# Fitting a minibinder to the helices of FlgN

The binder covers a long, mostly helical surface of the FlgN protein from Desulfitobacterium, where leucines, valines and a methionine lie among charged side chains. It is a 64-residue minibinder that meets this surface with three helices, a connecting loop and its chain ends.

Target sequence: MPEIKQLNENLQQQAALYQELKQYAQKKQQALLRNDLQEIEATTIREEQLLLEATRLEKERLLWTERAARYLGKAPETITLKELAERFPELTDVRAELENVVMNLKEVNELNNQLLKQAMKVTNLTVSIMTAQPNGSTYNRPGEKENESKTVRFLDRSI

Starting binder sequence: NARELAARILRRHGRRDDDDDDDDIISAAEEVIDEANAAIESFDIDDPDAEESTARFLRAILLV

The predicted pose of the binder on its target:
Amino acid sequence: MPEIKQLNENLQQQAALYQELKQYAQKKQQALLRNDLQEIEATTIREEQLLLEATRLEKERLLWTERAARYLGKAPETITLKELAERFPELTDVRAELENVVMNLKEVNELNNQLLKQAMKVTNLTVSIMTAQPNGSTYNRPGEKENESKTVRFLDRSI
Amino acid sequence: NARELAARILRRHGRRDDDDDDDDIISAAEEVIDEANAAIESFDIDDPDAEESTARFLRAILLV
Repeated sequence: MPEIKQLNENLQQQAALYQELKQYAQKKQQALLRNDLQEIEATTIREEQLLLEATRLEKERLLWTERAARYLGKAPETITLKELAERFPELTDVRAELENVVMNLKEVNELNNQLLKQAMKVTNLTVSIMTAQPNGSTYNRPGEKENESKTVRFLDRSI
Repeated sequence: NARELAARILRRHGRRDDDDDDDDIISAAEEVIDEANAAIESFDIDDPDAEESTARFLRAILLV
């Protein structure tokens, strides 16, 4: 069935693209650890280019999926890639590959997002506010805070 | 760098920093990061609403 061949080729291209995204996300991770803003920007520009291509591939995938759903007599909005792979076993290997690369990409991005929070020093900003004296750097901070809005009074700029 | 990273995140996601307070900018950027993590975690290649789910995933990956 030619729609399934086209879908298989599309999914192979998506898996390769997600692998490239993972490689750039790993480069961004190293740049975050070095606080290298220029390299963070460079890797983000490359990721943006790949995401434009991923969007094009996804639109194409939906076209082939709609045609396969019509062949099966099913509504296109209800059919899943899992169901297609069950019906057309030639999709089994590419689906497994895509599942794996998506899982790996999620892991790298979740760690990068934790590193972003650390770089913005959400926790360190709170500690810095407690140890930095915003209107007089000689203030000692007690360990107790009233609420989070008091932090605004102590922090003018924490960068 | 913290303010610059937060501003880049907000700018990329079409969010305006409403004032000059660094706490507000960092807090807003953290919300964007949390939304991105939720979208990343919920992405499923077998989601029947694949177009919307994939678009959310792809947008979430391009966080900074």

All structures and binding outcomes here are computed predictions, not measurements. Each mutant is compared with the working design, the best one so far. Target residues are marked as such, and all others belong to the binder.

## A2G, A7E, N37Q, E41R

For binding to FlgN, is this mutant an upgrade or a downgrade? A predicted upgrade, and all four mutations are carried forward.

In helix 2, E41 sits near the like charge of target E110. R41 forms a salt bridge there instead, plus a backbone hydrogen bond to target K106, while E30 gains a salt bridge to target K121. Q37 loses a hydrogen bond to target N113, G2 only grazes target M120, and position 7 makes no lasting contact. Better charge pairing may help, but no mutation is tested alone.

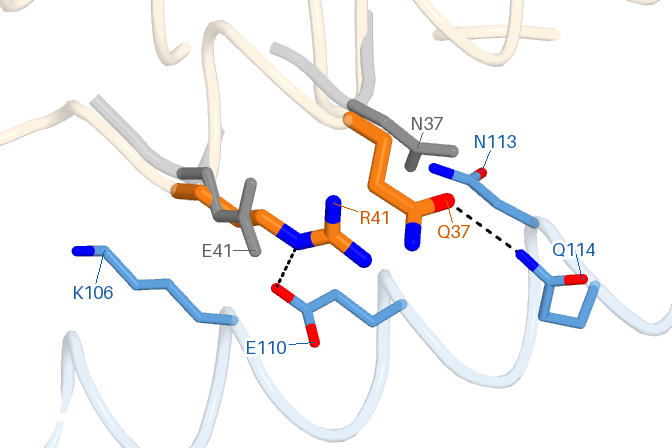
N37Q and E41R beside target K106, E110, N113 and Q114, with old side chains gray, new ones orange and target residues blue. The close-ups each come from a single predicted structure, whose polar contacts are dashed; some don't hold up in repeat predictions, and the text doesn't count them.

## G2V, D46R, P48R

If these mutations are made, does binding suffer? Yes, predicted binding suffers greatly.

In the working design's loop, D46 forms a salt bridge with target R95 and a hydrogen bond to the backbone of target K82, while P48 rests on target T78 and T80. The mutant cannot be placed reliably, so repulsion between the new arginines and this basic patch is only an inference.

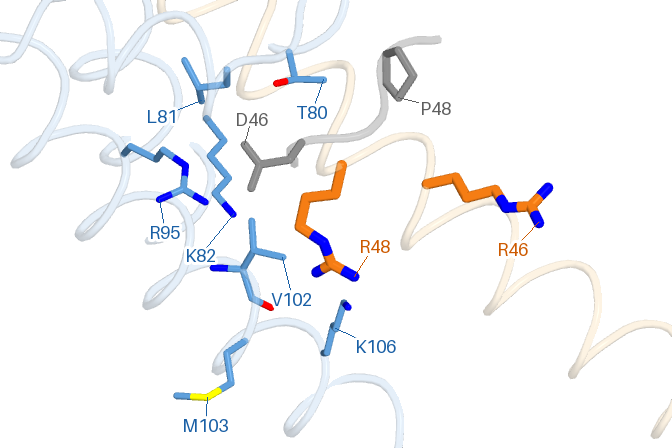
D46R and P48R overlaid on the working design's pose, near target T80, K82 and R95.

## R8E, I45R, E51D, L63A

Do these mutations affect how the binder binds FlgN? They seem to: predicted binding weakens sharply.

Beforehand, R8 pairs with target E41, I45 lies against target L98, E99 and V102, E51 touches target L62, and L63 covers target L116. No dependable pose emerges afterward. Reversing a paired charge, charging a hydrophobic contact and trimming a leucine could each be costly.

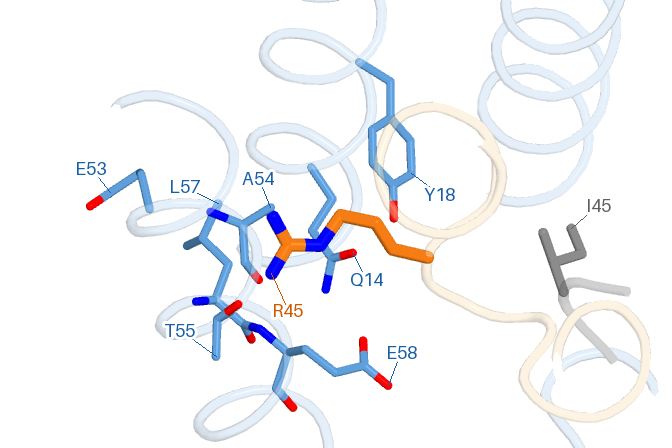
I45R overlaid on the working design's pose, with target Q14, Y18, A54 and E58.

## Q37N, R41E, E51R, L63V

Is this set harmful or helpful to the complex? Neither; it is predicted to be roughly neutral and is not kept.

N37 regains the hydrogen bond to target N113 as E41 gives up the salt bridge to target E110. R51 still touches target L62, and V63 still covers target L116. Either the bridge matters little or other changes offset its loss.

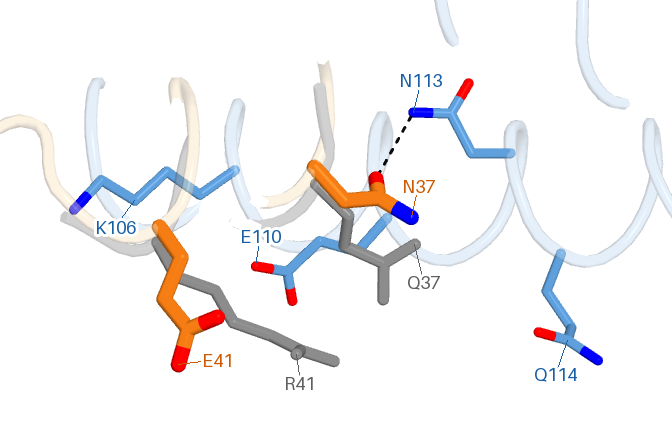
Q37N and R41E with target K106, E110, N113 and Q114.

## L5V, R41K, F43I, A50M

Is this mutant a step up or down for binding? A large step down in the prediction.

L5 packs against target L37 and L116, whereas the shorter V5 meets target M120. I43 keeps a backbone hydrogen bond but loses the ring's packing against target V102 and K106. K41 drops the salt bridge, and M50 gains contact with target R61. Lost hydrophobic coverage at positions 5 and 43 is a plausible cause.

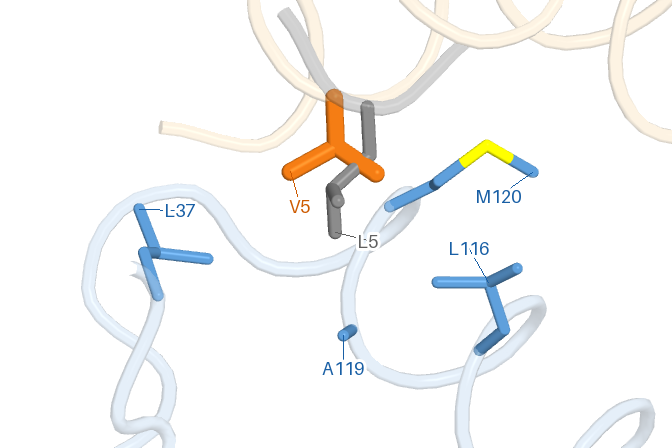
L5V with target L37, L116, A119 and M120.

## D23G, Q37N, T54L, V64I

Would binding suffer with these four mutations? Yes, it is predicted to suffer.

In helix 3, T54 donates a hydrogen bond to target E58. Leucine keeps the contact but has no hydroxyl for the carboxylate, which may explain the decline. L58 also loses target A54, although I64 adds target K28 and N37 bonds to target N113. Position 23 makes no lasting contact.

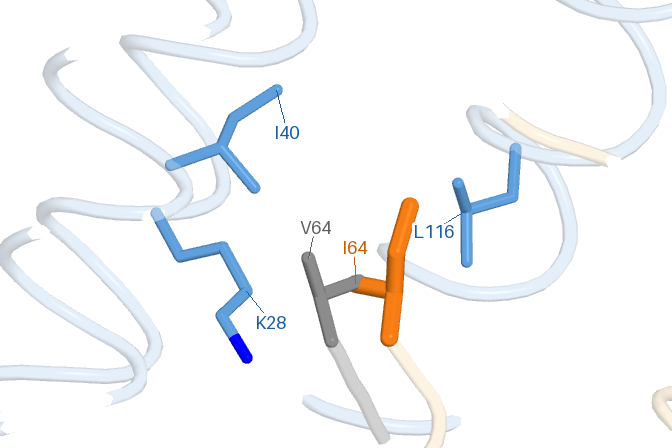
V64I with target K28, I40 and L116.

## Q37N, R41D, I61F, V64I

Does this combination change binding? It seems to: modelled binding weakens.

F61 keeps isoleucine's contacts with target L105 and N109 and adds target L21, A25 and L51, while N37 gains hydrogen bonds. However, D41 loses the bridge to target E110, I64 leaves target I40, and I45 leaves target V102. The bulky ring may gain its contacts at the expense of fit elsewhere.

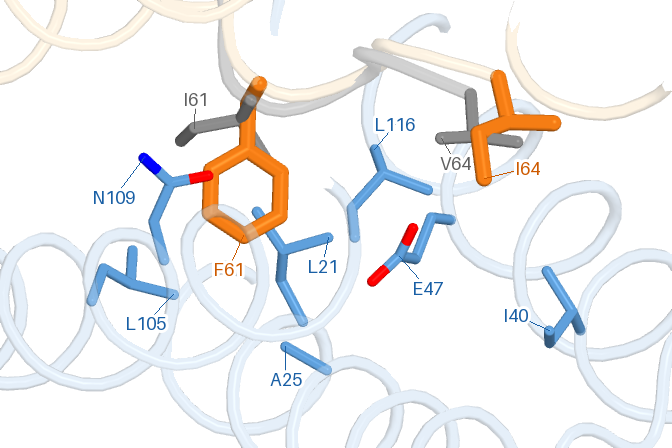
I61F and V64I with target L21, A25, I40, L105, N109 and L116.

## N1S, I61L, L62V

Do these mutations harm or help the complex? Neither; the prediction is about level, and the working design stays.

Position 1 brushes target L37 either way. L61 keeps target N109 but loses target L105, and V62 keeps target T44, E47 and L51 but loses target E48. This end of the binder appears to tolerate modest aliphatic swaps.

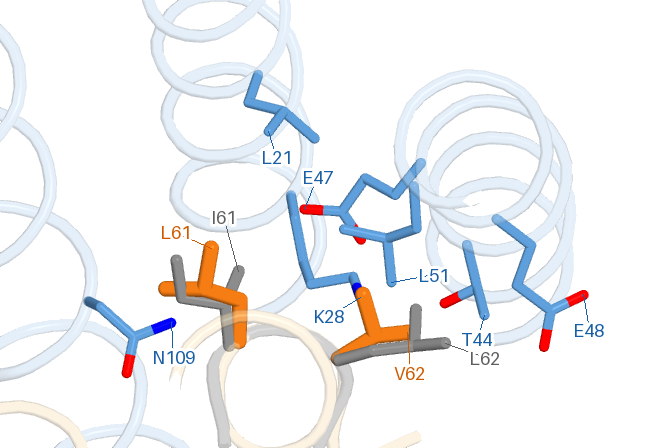
I61L and L62V with target T44, E47, E48, L51 and N109.

## G2W, E30D, Q37E, P48N

Is this mutant an upgrade or a downgrade? A severe predicted downgrade.

With no trustworthy pose, only the old contacts offer clues. G2 sits close to target A119 and M120, where tryptophan may not fit. Shortening E30 could strain its bridge to target K121, E37 would bring an acid near target E110, and N48 replaces a rigid proline that rests on target T78 and T80.

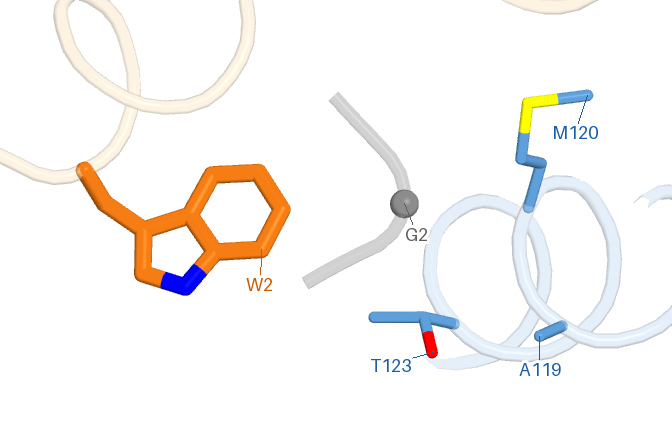
G2W overlaid on the working design's pose, near target A119, M120 and T123.

## A6I, I9V, L58F, L63M

If these mutations are made, does binding suffer? No, it is expected to hold steady, and they are not adopted.

I6 packs against target M120, which alanine only grazes. F58 adds target T55 to leucine's contacts with target Y18, L51 and A54. V9 and M63 both stay on target L116. These sites seem to accept other hydrophobic shapes, with no net reward for the extra contact.

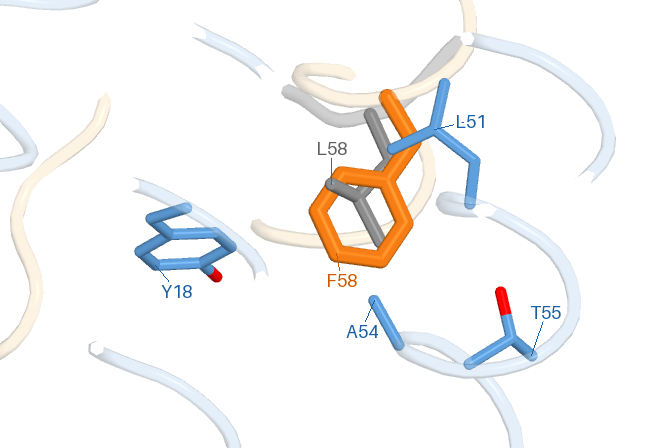
L58F with target Y18, L51, A54 and T55.

## A29L, Q37S, I45Y

Do these three mutations affect binding? Apparently so: predicted binding weakens.

Y45 keeps target L98 but trades target E99 and V102 for packing against target R61 and L81 and hydrogen bonds to target Q14 and R61. L29 stays on target M120, and S37 bonds to target N113. Far away, L63 and V64 both lose target L116, suggesting that the larger side chains disturb how the binder sits.

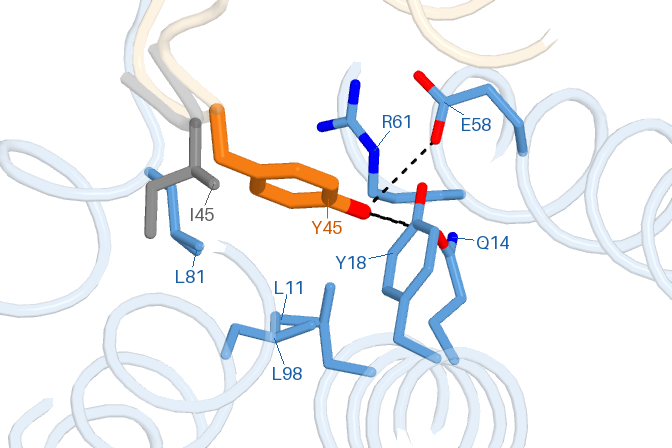
I45Y with target Q14, R61, L81 and L98.

## L5A, R12K, D46A

Is this trio harmful or helpful? Very harmful, according to the prediction.

A5 leaves target L37 and L116 for target M120. A46 makes backbone hydrogen bonds with target L81 and K82 but cannot pair with target R95. K12 gains a salt bridge to target E48, while P48, F57 and L63 each lose a contact. Either alanine substitution could account for the decline.

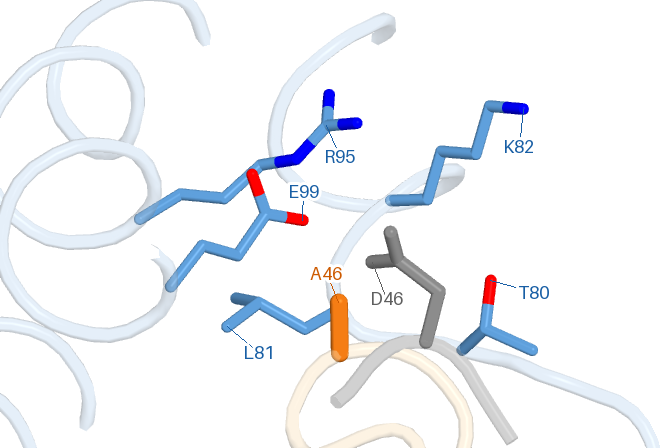
D46A with target T80, L81, K82, R95 and E99.

## A29I, D34Y, Q37R

For binding, is this an upgrade or a downgrade? A large computed downgrade.

In the working design, A29 rests on target M120 and D34 pairs with target K117. The mutant's placement is uncertain. Plausibly, branched I29 crowds the methionine, Y34 forfeits the charge pair, and R37 adds positive charge near the now unpaired lysine.

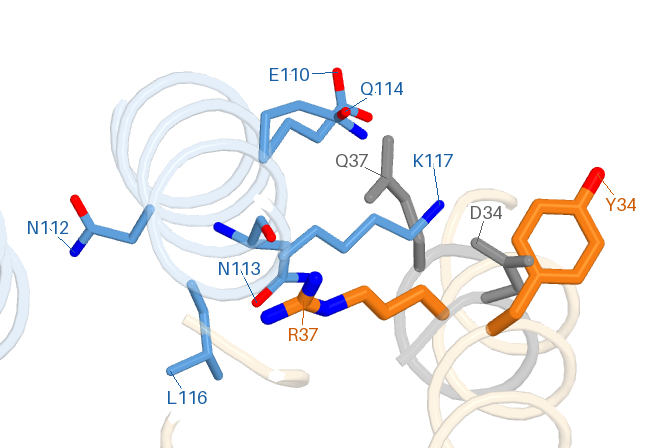
Q37R and D34Y overlaid on the working design's pose, near target E110, N113, Q114 and K117.

## D34L, I45Q, A50T, L58I

Would these mutations cost the binder anything? Yes, predicted binding suffers badly.

The model settles on no reliable arrangement. L34 cannot form the salt bridge to target K117, and Q45 puts a polar amide where isoleucine meets target L98 and V102. Both are reasonable suspects, though branching at position 50, near target R61, or position 58, against target L51, may contribute.

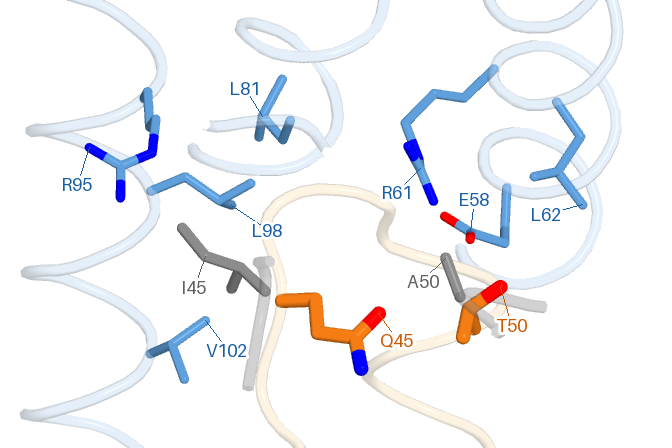
I45Q and A50T overlaid on the working design's pose, near target E58, R61, L62, L98 and V102.

## E4T, A6G, R8T, E30N

Does this set alter binding to FlgN? It seems to: computed binding weakens.

T4 no longer packs against target L37, T8 loses the salt bridge to target E41, and N30 touches target K117 instead of pairing with target K121. G6 still grazes target M120. The binder shifts on the surface, perhaps because fewer charge pairs position it or because glycine loosens helix 1.

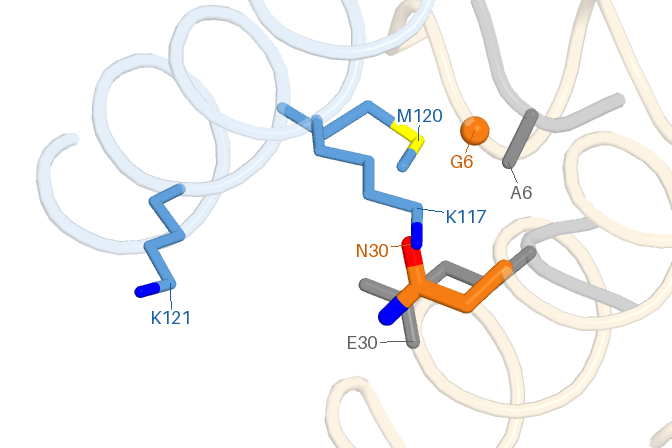
E30N and A6G with target K117, M120 and K121.

## Q37D, R41E, T54L

Are these mutations harmful or helpful to the complex? Harmful, as modelled.

D37 bonds to target N113, but E41 faces target E110 with a like charge, and L54 loses the hydrogen bond to target E58. R41E also occurs in a neutral mutant, whereas both mutants with T54L decline. That points tentatively to the threonine, although two neighboring acids may add repulsion.

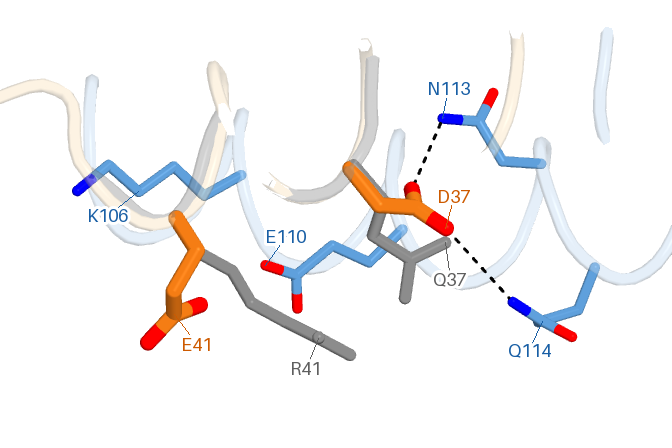
Q37D and R41E with target K106, E110, N113 and Q114.

## D17P, I33V, E52R, L62V

Is this mutant an upgrade or a downgrade? A predicted upgrade, and all four mutations join the working design.

V33 keeps target N113 and K117 but loses target L116, and V62 keeps only target E47 and L51. I9 gains target M120, while L58 loses target A54. Positions 17 and 52 make no lasting contact before or after. The contacts do not explain the gain.

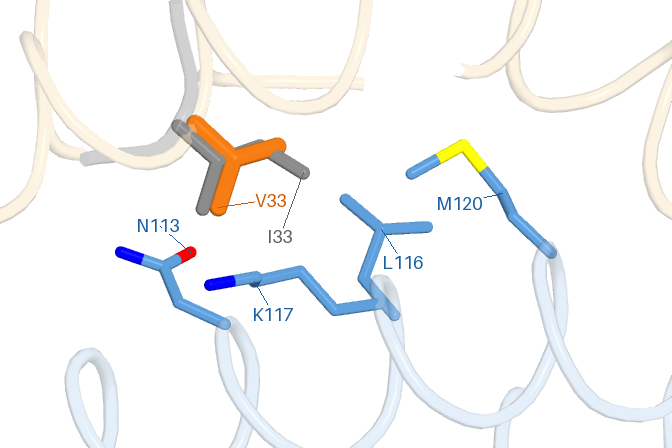
I33V with target N113, L116, K117 and M120.

## N1S, I9V, L63V

If these mutations are made, does binding suffer? No, predicted binding actually improves, and all three are kept.

V9 and V63 both stay on target L116, and S1 touches the target only lightly. L58 regains target A54, I61 moves from target L105 to target L51, and R8 loses its salt bridge. Each mutation also appears in a neutral mutant, so the benefit may depend on their combination or on the changed background.

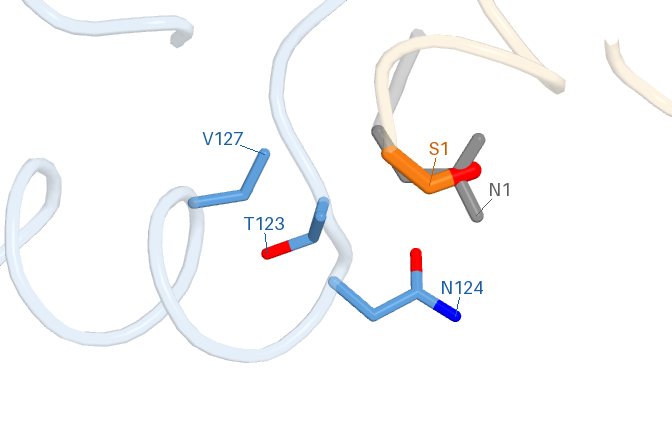
N1S with target T123, N124 and V127.

## The resulting design

The best design carries N1S, A2G, A7E, I9V, D17P, I33V, N37Q, E41R, E52R, L62V and L63V. It is predicted to bind far better than the starting design, with a confidently modelled interface.

Final sequence: SGRELAERVLRRHGRRPDDDDDDDIISAAEEVVDEAQAAIRSFDIDDPDAERSTARFLRAIVVV

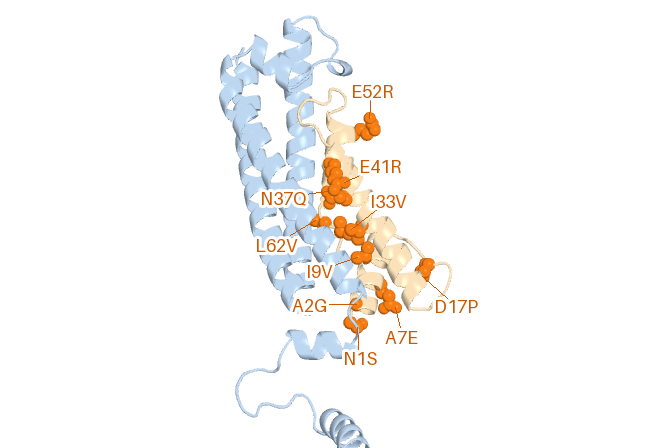
The whole final complex, with the target pale blue, the binder pale orange and side chains that differ from the start as orange spheres.

## What FlgN wants from a binder

Because the mutations come in groups, preferences at single positions are inferences.

The predictions favor hydrophobic anchors at both ends of the interface: leucine at position 5 against target L37 and L116, and F43 and I45 around target L98 and V102. Between them, position 58 takes leucine or phenylalanine against target Y18 and L51. Valine suffices at positions 9, 33 and 63 around target L116, and at position 62 against target L51.

They also favor matched polar partners: acids at positions 30, 34 and 46 for target K121, K117 and R95, respectively, and the T54 hydroxyl for target E58. R41 suits target E110, though that pair appears dispensable in one combination.

Predicted binding falls in mutants that shrink L5, put a polar or bulky residue at position 45, remove the charge of D34 or D46, or replace P48 or T54. It also falls in those with large side chains at positions 2 or 29, near target M120. Overall, the predictions favor intact anchors and charge pairs, with compact side chains around them, over added bulk.